Designing a minibinder against a DUF4124 domain-containing protein

A methionine on a target helix stands out at this site, ringed by side chains from two helices of the starting binder, with a phenylalanine beside it and charged residues farther out. The target is a DUF4124 domain-containing protein from an unclassified Hydrogenophaga, and the sequence shown may be just one domain of it.

Target sequence: MAGAAFAGVFKCKGPDGTVIFQDSACGPNTQSLQPAKADVGPAVNLSLPLAQRLKNPLDKRRLDAAIKISGMQMGLRKSLEHCQRNAPDQAAALQTLLNNWRSERASAISASERLIEKYLTMSERMDAFTKANEALSSIDLRASSDPAVNANNCKNAVTKIRTLLDTRYADVYAQVESGR

Starting binder, 65 residues: MIVYTKKEKKFLKSVFDIETYKDALNFLLSGDETLNELKKDYLKMFGIKSIEEGIELLREAVKKE

Predicted structure:
């Protein structure tokens, strides 16, 4: 299952097995791949300012953690795709790290997607993800014409990501799930 | 036709490394399979139903650029 960071859209499987993401219900000759269940409470009025949507401090902490989790997934995917392109011999470790992280944190990732869908308009998601991605600049990779630089950067990215997960992101999973 | 707001331009630069409509068009036209999940993210964030629709909208935007 593709774990899209962008909650609130439909994941549809066409008759040829192609999976697409769209903002409308799946059409004829396609099937919905929506998660079976999981609700983070009643819908909120997205016409209200965000601060009014988040009166409960618990929900505010949960949403902040959700944005961090979604930002980490986006950052990992971006780093992986950079390394697959520019240092393919170094990409397998990042792929393994991403796969293990998604597996270990599947519940928190799912909760993050639902919270973002519940509380944020699409425009607000863009702002949140921009800021979350900028906070991950330490793992943001630029292509070099020197293959040795690309390889070293991709190796270093694995180490930096593991460190971030063990420090700055250690508590976000409890925060998104339990609401403490 | 697609017209990017300032917020959308910043988001595209930050997350997708896209600066111009031509960059976005080339991104969707690419046969590079490593970009397939990012293409899906792009389509979702902009409410575009398919790669083909996105290409059509972006070709129009590029002509006016």
């Amino acid at each position: 299952m593709a774990g899209a960071a962008f909650a609130g859209v439909f994941k549809c499987k066409g008759p040829d097995g192609t999976v697409i993401f769209q903002d409308s219900a799946c059409g004829p000759n396609t099937q919905s791949l929506q998660p079976a269940k999981a609700d983070v409470g009643p819908a909120v009025n997205l016409s209200l300012p965000l601060a009014q949507r988040l009166k409960n401090p618990l929900d505010k902490r949960r949403l902040d953690a959700a944005i961090k989790i979604s930002g980490m997934q986006m950052g990992l995917r971006k780093s992986l795709e950079h390394c697959q392109r520019n240092a393919p011999d170094q990409a397998a470790a990042l792929q393994t790290l991403l796969n293990n992280w998604r597996s270990e944190r599947a519940s928190a990732i799912s909760a993050s997607e639902r919270l973002i869908e519940k509380y944020l308009t699409m425009s607000e998601r863009m702002d949140a993800f921009t800021k979350a991605n900028e906070a991950l600049s330490s793992i943001d990779l630029r292509a070099s014409s020197d293959p040795a630089v690309n390889a070293n950067n991709c190796k270093n990215a694995v180490t930096k990501i593991r460190t971030l997960l063990d420090t700055r992101y250690a508590d976000v999973y409890a925060q998104v799930e339990s609401g403490r | 036709m697609i017209v990017y707001t300032k917020k959308e331009k910043k988001f595209l630069k930050s997350v997708f490394d896209i600066e111009t409509y031509k960059d976005a068009l080339n991104f969707l036209l690419s046969g590079d399979e490593t970009l397939n999940e990012l293409k899906k993210d792009y389509l979702k964030m902009f409410g575009i139903k398919s790669i083909e629709e996105g290409i059509e909208l972006l070709r129009e935007a590029v002509k006016k650029e």

All structures and binding effects described here come from computation, and none was measured in a laboratory. Mutations are always in the binder, and each variant is made from and compared with the running best, which at first is the starting design.

What does K7Y+K40S+M45R do? Binder Lys7, in helix 1, hydrogen-bonds to target Ser123 and rests on Asp127. In binder helix 3, Lys40 has no lasting contact, while Met45 lies against target Arg125, Met126 and Phe129. The variant is predicted to impair binding greatly. It has no reliable pose, and the three mutations cannot be separated here, though a charge among the greasy side chains around position 45 is a plausible cost.

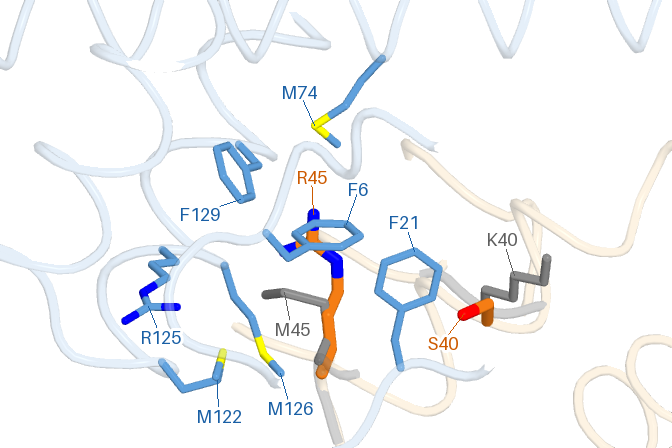
M45R and K40S are laid onto the earlier pose near target Met122, Arg125, Met126 and Phe129, with old side chains gray, new ones orange and target residues blue. In every panel, a dashed line is a polar contact in that particular model; a bond that most other predictions lack is treated as absent in the text.

How does F11Y+V15K+D17F fare? In binder helix 1, Phe11 presses on target Met126 and Phe129, and Val15 meets target Asn133; the binder's loop residue Asp17 only grazes target Lys78. The prediction is impaired binding. No trustworthy placement emerges. A hydroxyl at 11 or a charge at 15 may be costly to bury, but neither is tested alone.

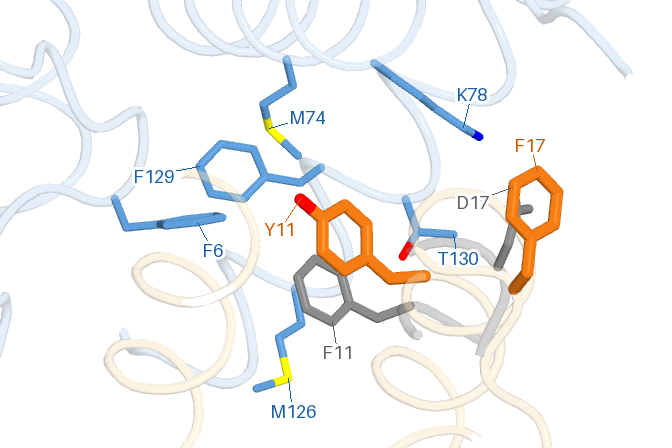
D17F and F11Y are overlaid on the earlier pose, with target Lys78, Met126 and Phe129.

What follows from K49A, which shortens a binder loop residue with no persistent target contact? Predicted binding stays about the same. Ala49 makes no lasting contact either, so the lysine probably contributes little to this interface.

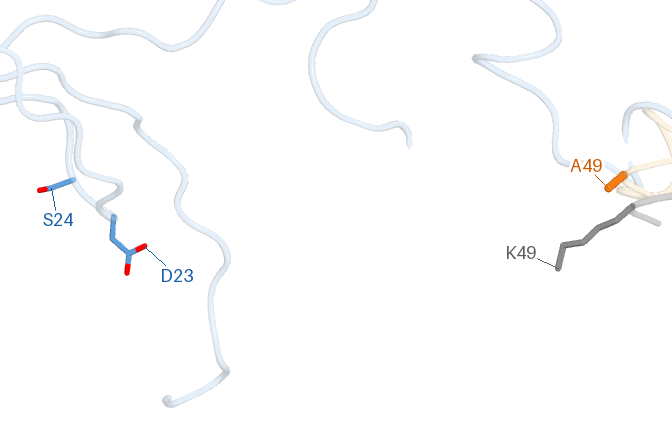
K49A is shown with target Asp23 and Ser24.

What about M45R alone, replacing the binder methionine that lies on target Arg125, Met126 and Phe129? This is predicted to impair binding severely. The binder again lacks a dependable pose, so this mutation is enough to cause a loss like that of the first variant. Arginine probably brings a positive charge into a nonpolar patch and close to target Arg125.

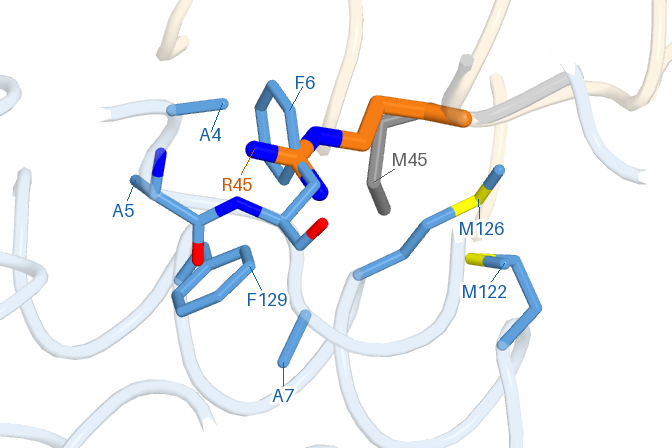
M45R is placed on the earlier pose beside target Met122, Met126 and Phe129.

What happens with S14A? Binder Ser14, in helix 1, hydrogen-bonds through its backbone to target Lys78 and Asn133, and through its side chain to Asn133. The mutation is predicted to improve binding. Ala14 keeps the backbone bond to Lys78, loses the bonds to Asn133 and settles against target Thr130. Alanine favors a helix and is cheaper to bury than serine, which may outweigh the lost bonds. This variant becomes the running best.

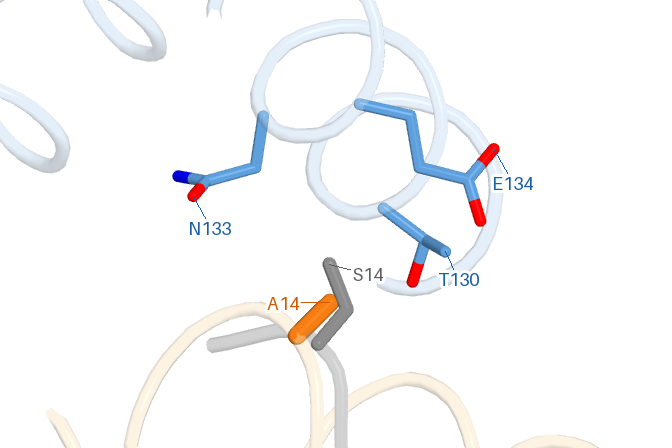
S14A appears with target Thr130, Asn133 and Glu134.

What is the effect of F46Y, which adds a hydroxyl to a binder helix 3 ring that rests on target Met126? Binding is predicted to be impaired. The complex cannot be placed with confidence. Since the hydroxyl is the only difference, it probably lacks either room or a hydrogen-bonding partner.

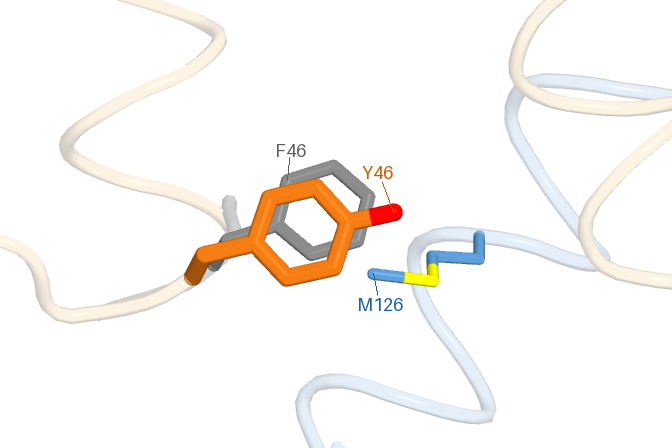
F46Y is superimposed on the earlier pose next to target Met126.

How does M45I compare? In the running best, binder Met45 reaches target Met122 as well as Arg125, Met126 and Phe129. Isoleucine is predicted to impair binding. With no reliable pose, the reason is uncertain, but being nonpolar is apparently not enough. Isoleucine branches next to the backbone and is shorter than methionine, so it may not reach across the patch.

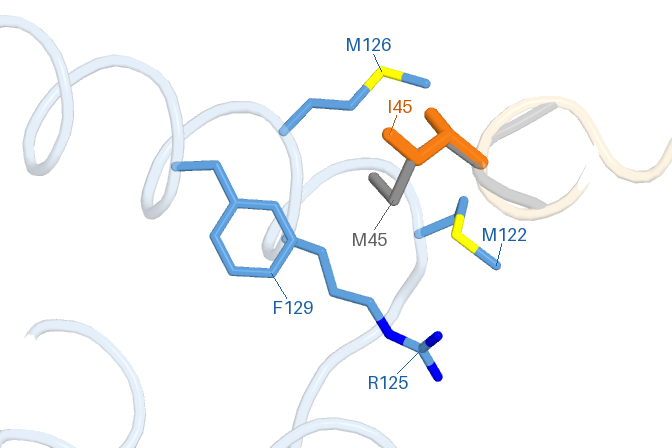
M45I is laid onto the earlier pose among target Met122, Arg125, Met126 and Phe129.

What comes of A14Q, where binder Ala14 sits on target Thr130 and bonds through its backbone to Lys78? The variant is predicted to impair binding. Gln14 keeps both contacts, touches target Asn133 and Glu134, and hydrogen-bonds to Asn133. The binder also shifts, and its Thr34 gains a hydrogen bond to target Gln84. These gains do not explain the result; perhaps the longer side chain pushes the binder out of a better fit. Serine and glutamine both bond to Asn133, and both trail alanine.

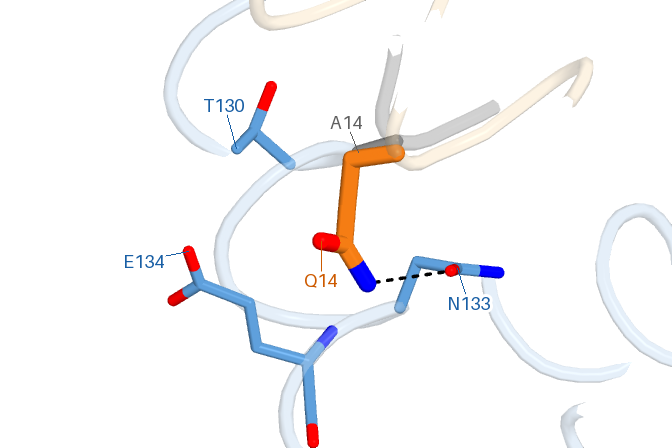
A14Q is drawn with target Thr130, Asn133 and Glu134.

Where does K10Y+E37W+M45Q lead? Binder Lys10, in helix 1, touches target Thr130 and forms a salt bridge with Glu134. Binder Glu37, in helix 3, pairs with target Arg77 and Arg102, and Met45 covers the patch around target Met126. Binding is predicted to be greatly impaired. No convincing pose remains. The variant removes the charges behind those salt bridges and makes position 45 polar, and any of these could contribute.

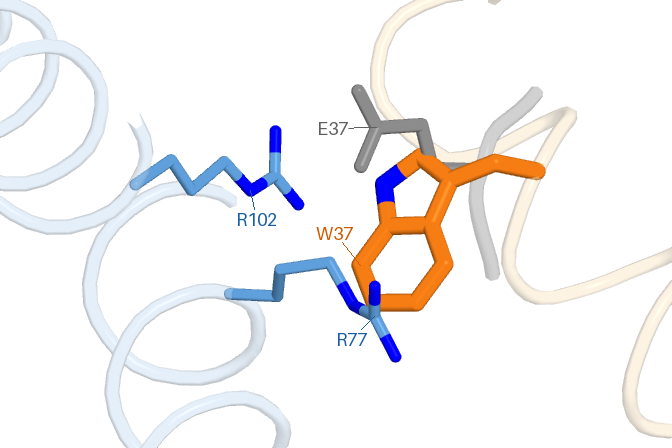
E37W is set on the earlier pose with target Arg77 and Arg102.

What does F11W+E37V+L38P bring? Binder Phe11 lies on target Met126 and Phe129, Glu37 bridges to target Arg77 and Arg102, and Leu38, in helix 3, leans on target Glu81. The combination is predicted to impair binding. Its placement is unreliable, and no mutation can be singled out. Tryptophan may be too bulky, valine cannot form salt bridges, and proline tends to break a helix.

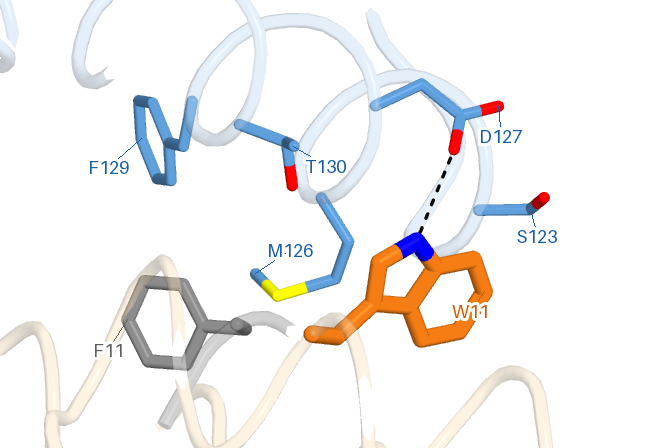
F11W is shown with target Met126, Phe129 and Thr130.

How about E8I, at a binder helix 1 glutamate that lies against target Met126? A large impairment of binding is predicted. The variant has no dependable pose, and the old contact does not readily explain why, since isoleucine would seem a natural neighbor for methionine. The unbranched stem of glutamate may fit better, or its charge may help orient the binder.

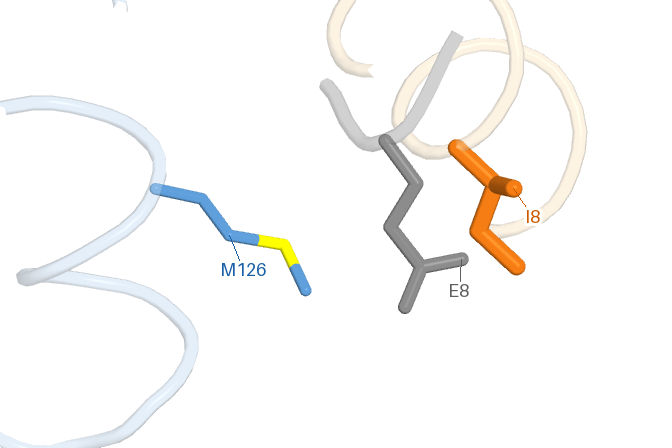
E8I is overlaid on the earlier pose beside target Met126.

What does E37D change, shortening the binder acid that pairs with target Arg77 and Arg102? Binding is predicted to be essentially unchanged. The pose shifts, and Asp37 keeps the salt bridge to Arg102 while still touching Arg77 without bridging to it. Either acid seems to serve, so the running best still differs from the start only by S14A.

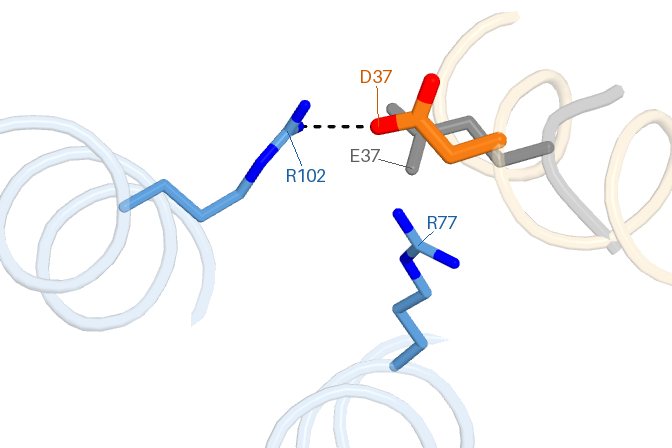
E37D appears with target Arg77 and Arg102.

What results from T34V+L38T+M45F, all in binder helix 3? Thr34 touches target Gln84, Leu38 rests on target Glu81, and Met45 spans target Met122, Arg125, Met126 and Phe129. Together the mutations are predicted to improve binding greatly. Val34 meets target Gln84 and Arg85, and Thr38 hydrogen-bonds to target Arg77 and Glu81. Phe45 keeps Met122, Met126 and Phe129 but trades Arg125 for target Met74. A hydroxyl may suit the charged pair better than leucine does, and a broad ring may fill the nonpolar patch where isoleucine could not, though the credit cannot be divided. All three join S14A in the running best.

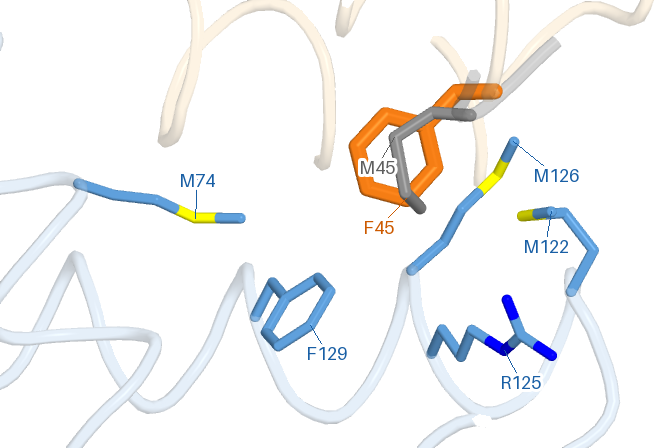
M45F is drawn among target Met74, Met122, Arg125, Met126 and Phe129.

What does T38H do to the binder position that now hydrogen-bonds to target Arg77 and Glu81? The prediction is little change in binding. His38 lacks those bonds but lies against target Met74, Arg77, Lys78 and Glu81. Binder Phe27 and Asp41 gain packing with target Glu81 and Arg77 respectively, while binder Val34 leaves target Gln84 and Leu35 leaves Glu81. Wider packing seems to offset the losses, and Thr38 stays.

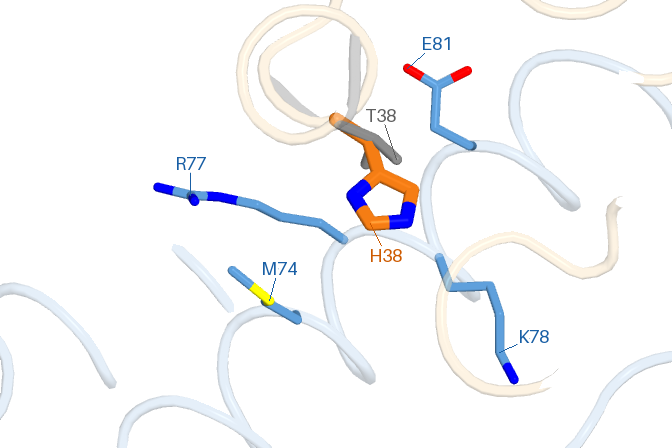
T38H is shown with the old binder laid onto the new pose, near target Met74, Arg77, Lys78 and Glu81.

What is the result of V15A, trimming a binder side chain that now touches target Phe129 and Asn133? Predicted binding holds about level. Ala15 only brushes target Met74, Lys78 and Asn133, which suggests that the valine's packing adds little. Val15 is retained.

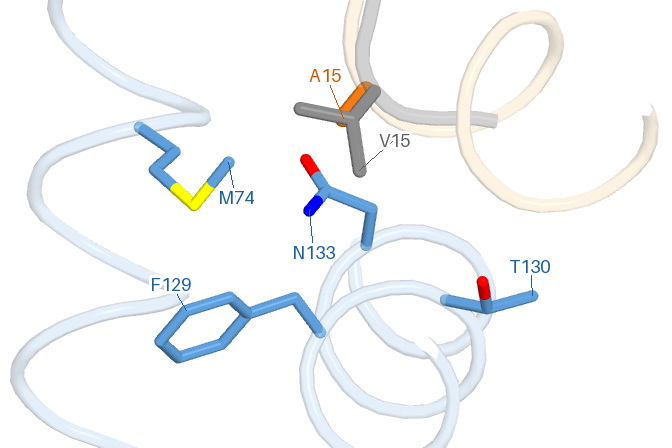
V15A is pictured with target Met74, Phe129, Thr130 and Asn133.

How does F27M turn out, at a binder helix 2 position with no sustained target contact? It is predicted to improve binding. Met27 also stays off the target, but binder Val34 gains a contact with target Leu80. The effect is probably indirect, perhaps a change in how the binder's own helices fit together. The mutation is carried forward.

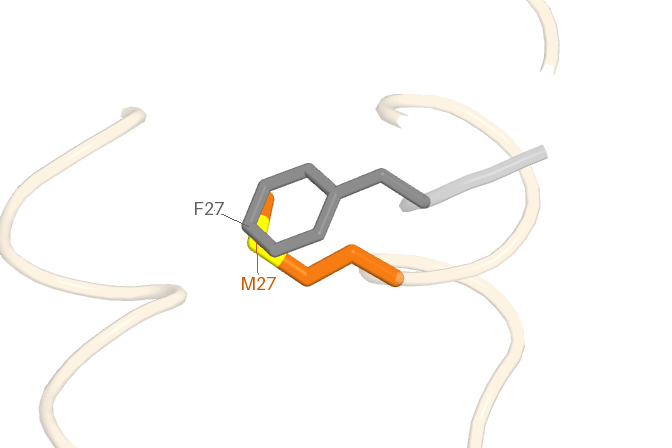
F27M is shown with no target residue close enough to be drawn.

The overall best design is S14A+F27M+T34V+L38T+M45F. It is predicted to bind far better than the starting design, and its interface is modelled with confidence.

Final binder: MIVYTKKEKKFLKAVFDIETYKDALNMLLSGDEVLNETKKDYLKFFGIKSIEEGIELLREAVKKE

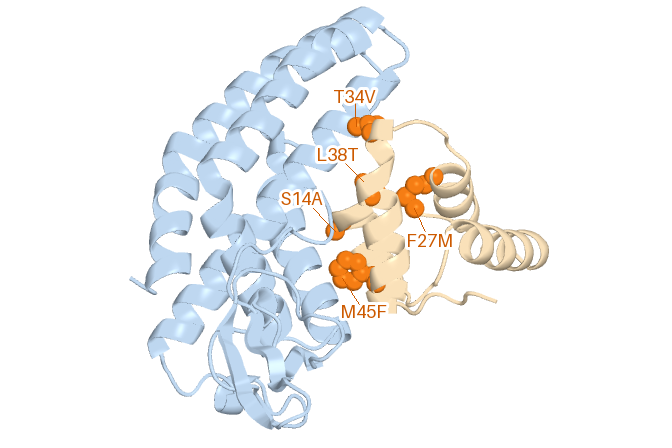
The final complex has the target in pale blue, the binder in pale orange and the side chains that differ from the start as orange spheres.

The predictions favor a nonpolar center over target Met122, Met126 and Phe129, supplied by binder Phe11, Phe45 and Phe46, with Glu8 alongside Met126. Position 45 appears to need a nonpolar side chain with reach, and position 14 a small one against target Thr130. Around this center, the best design keeps Lys7 by target Ser123 and Asp127, an acid at 37 for target Arg102, and Asp41 for target Arg77. It sets Val34 against target Leu80, Glu81 and Gln84, and threonine at 38 by target Arg77 and Glu81, where histidine does about as well. Methionine is preferred to phenylalanine at 27, away from the target, while positions 15 and 49 tolerate alanine.

The predictions weigh against arginine or isoleucine at 45, tyrosine at 46, isoleucine at 8, and serine or glutamine at 14. Larger rings at 11, loss of the acid at 37 and proline at 38 also look risky, although they appear only alongside other mutations.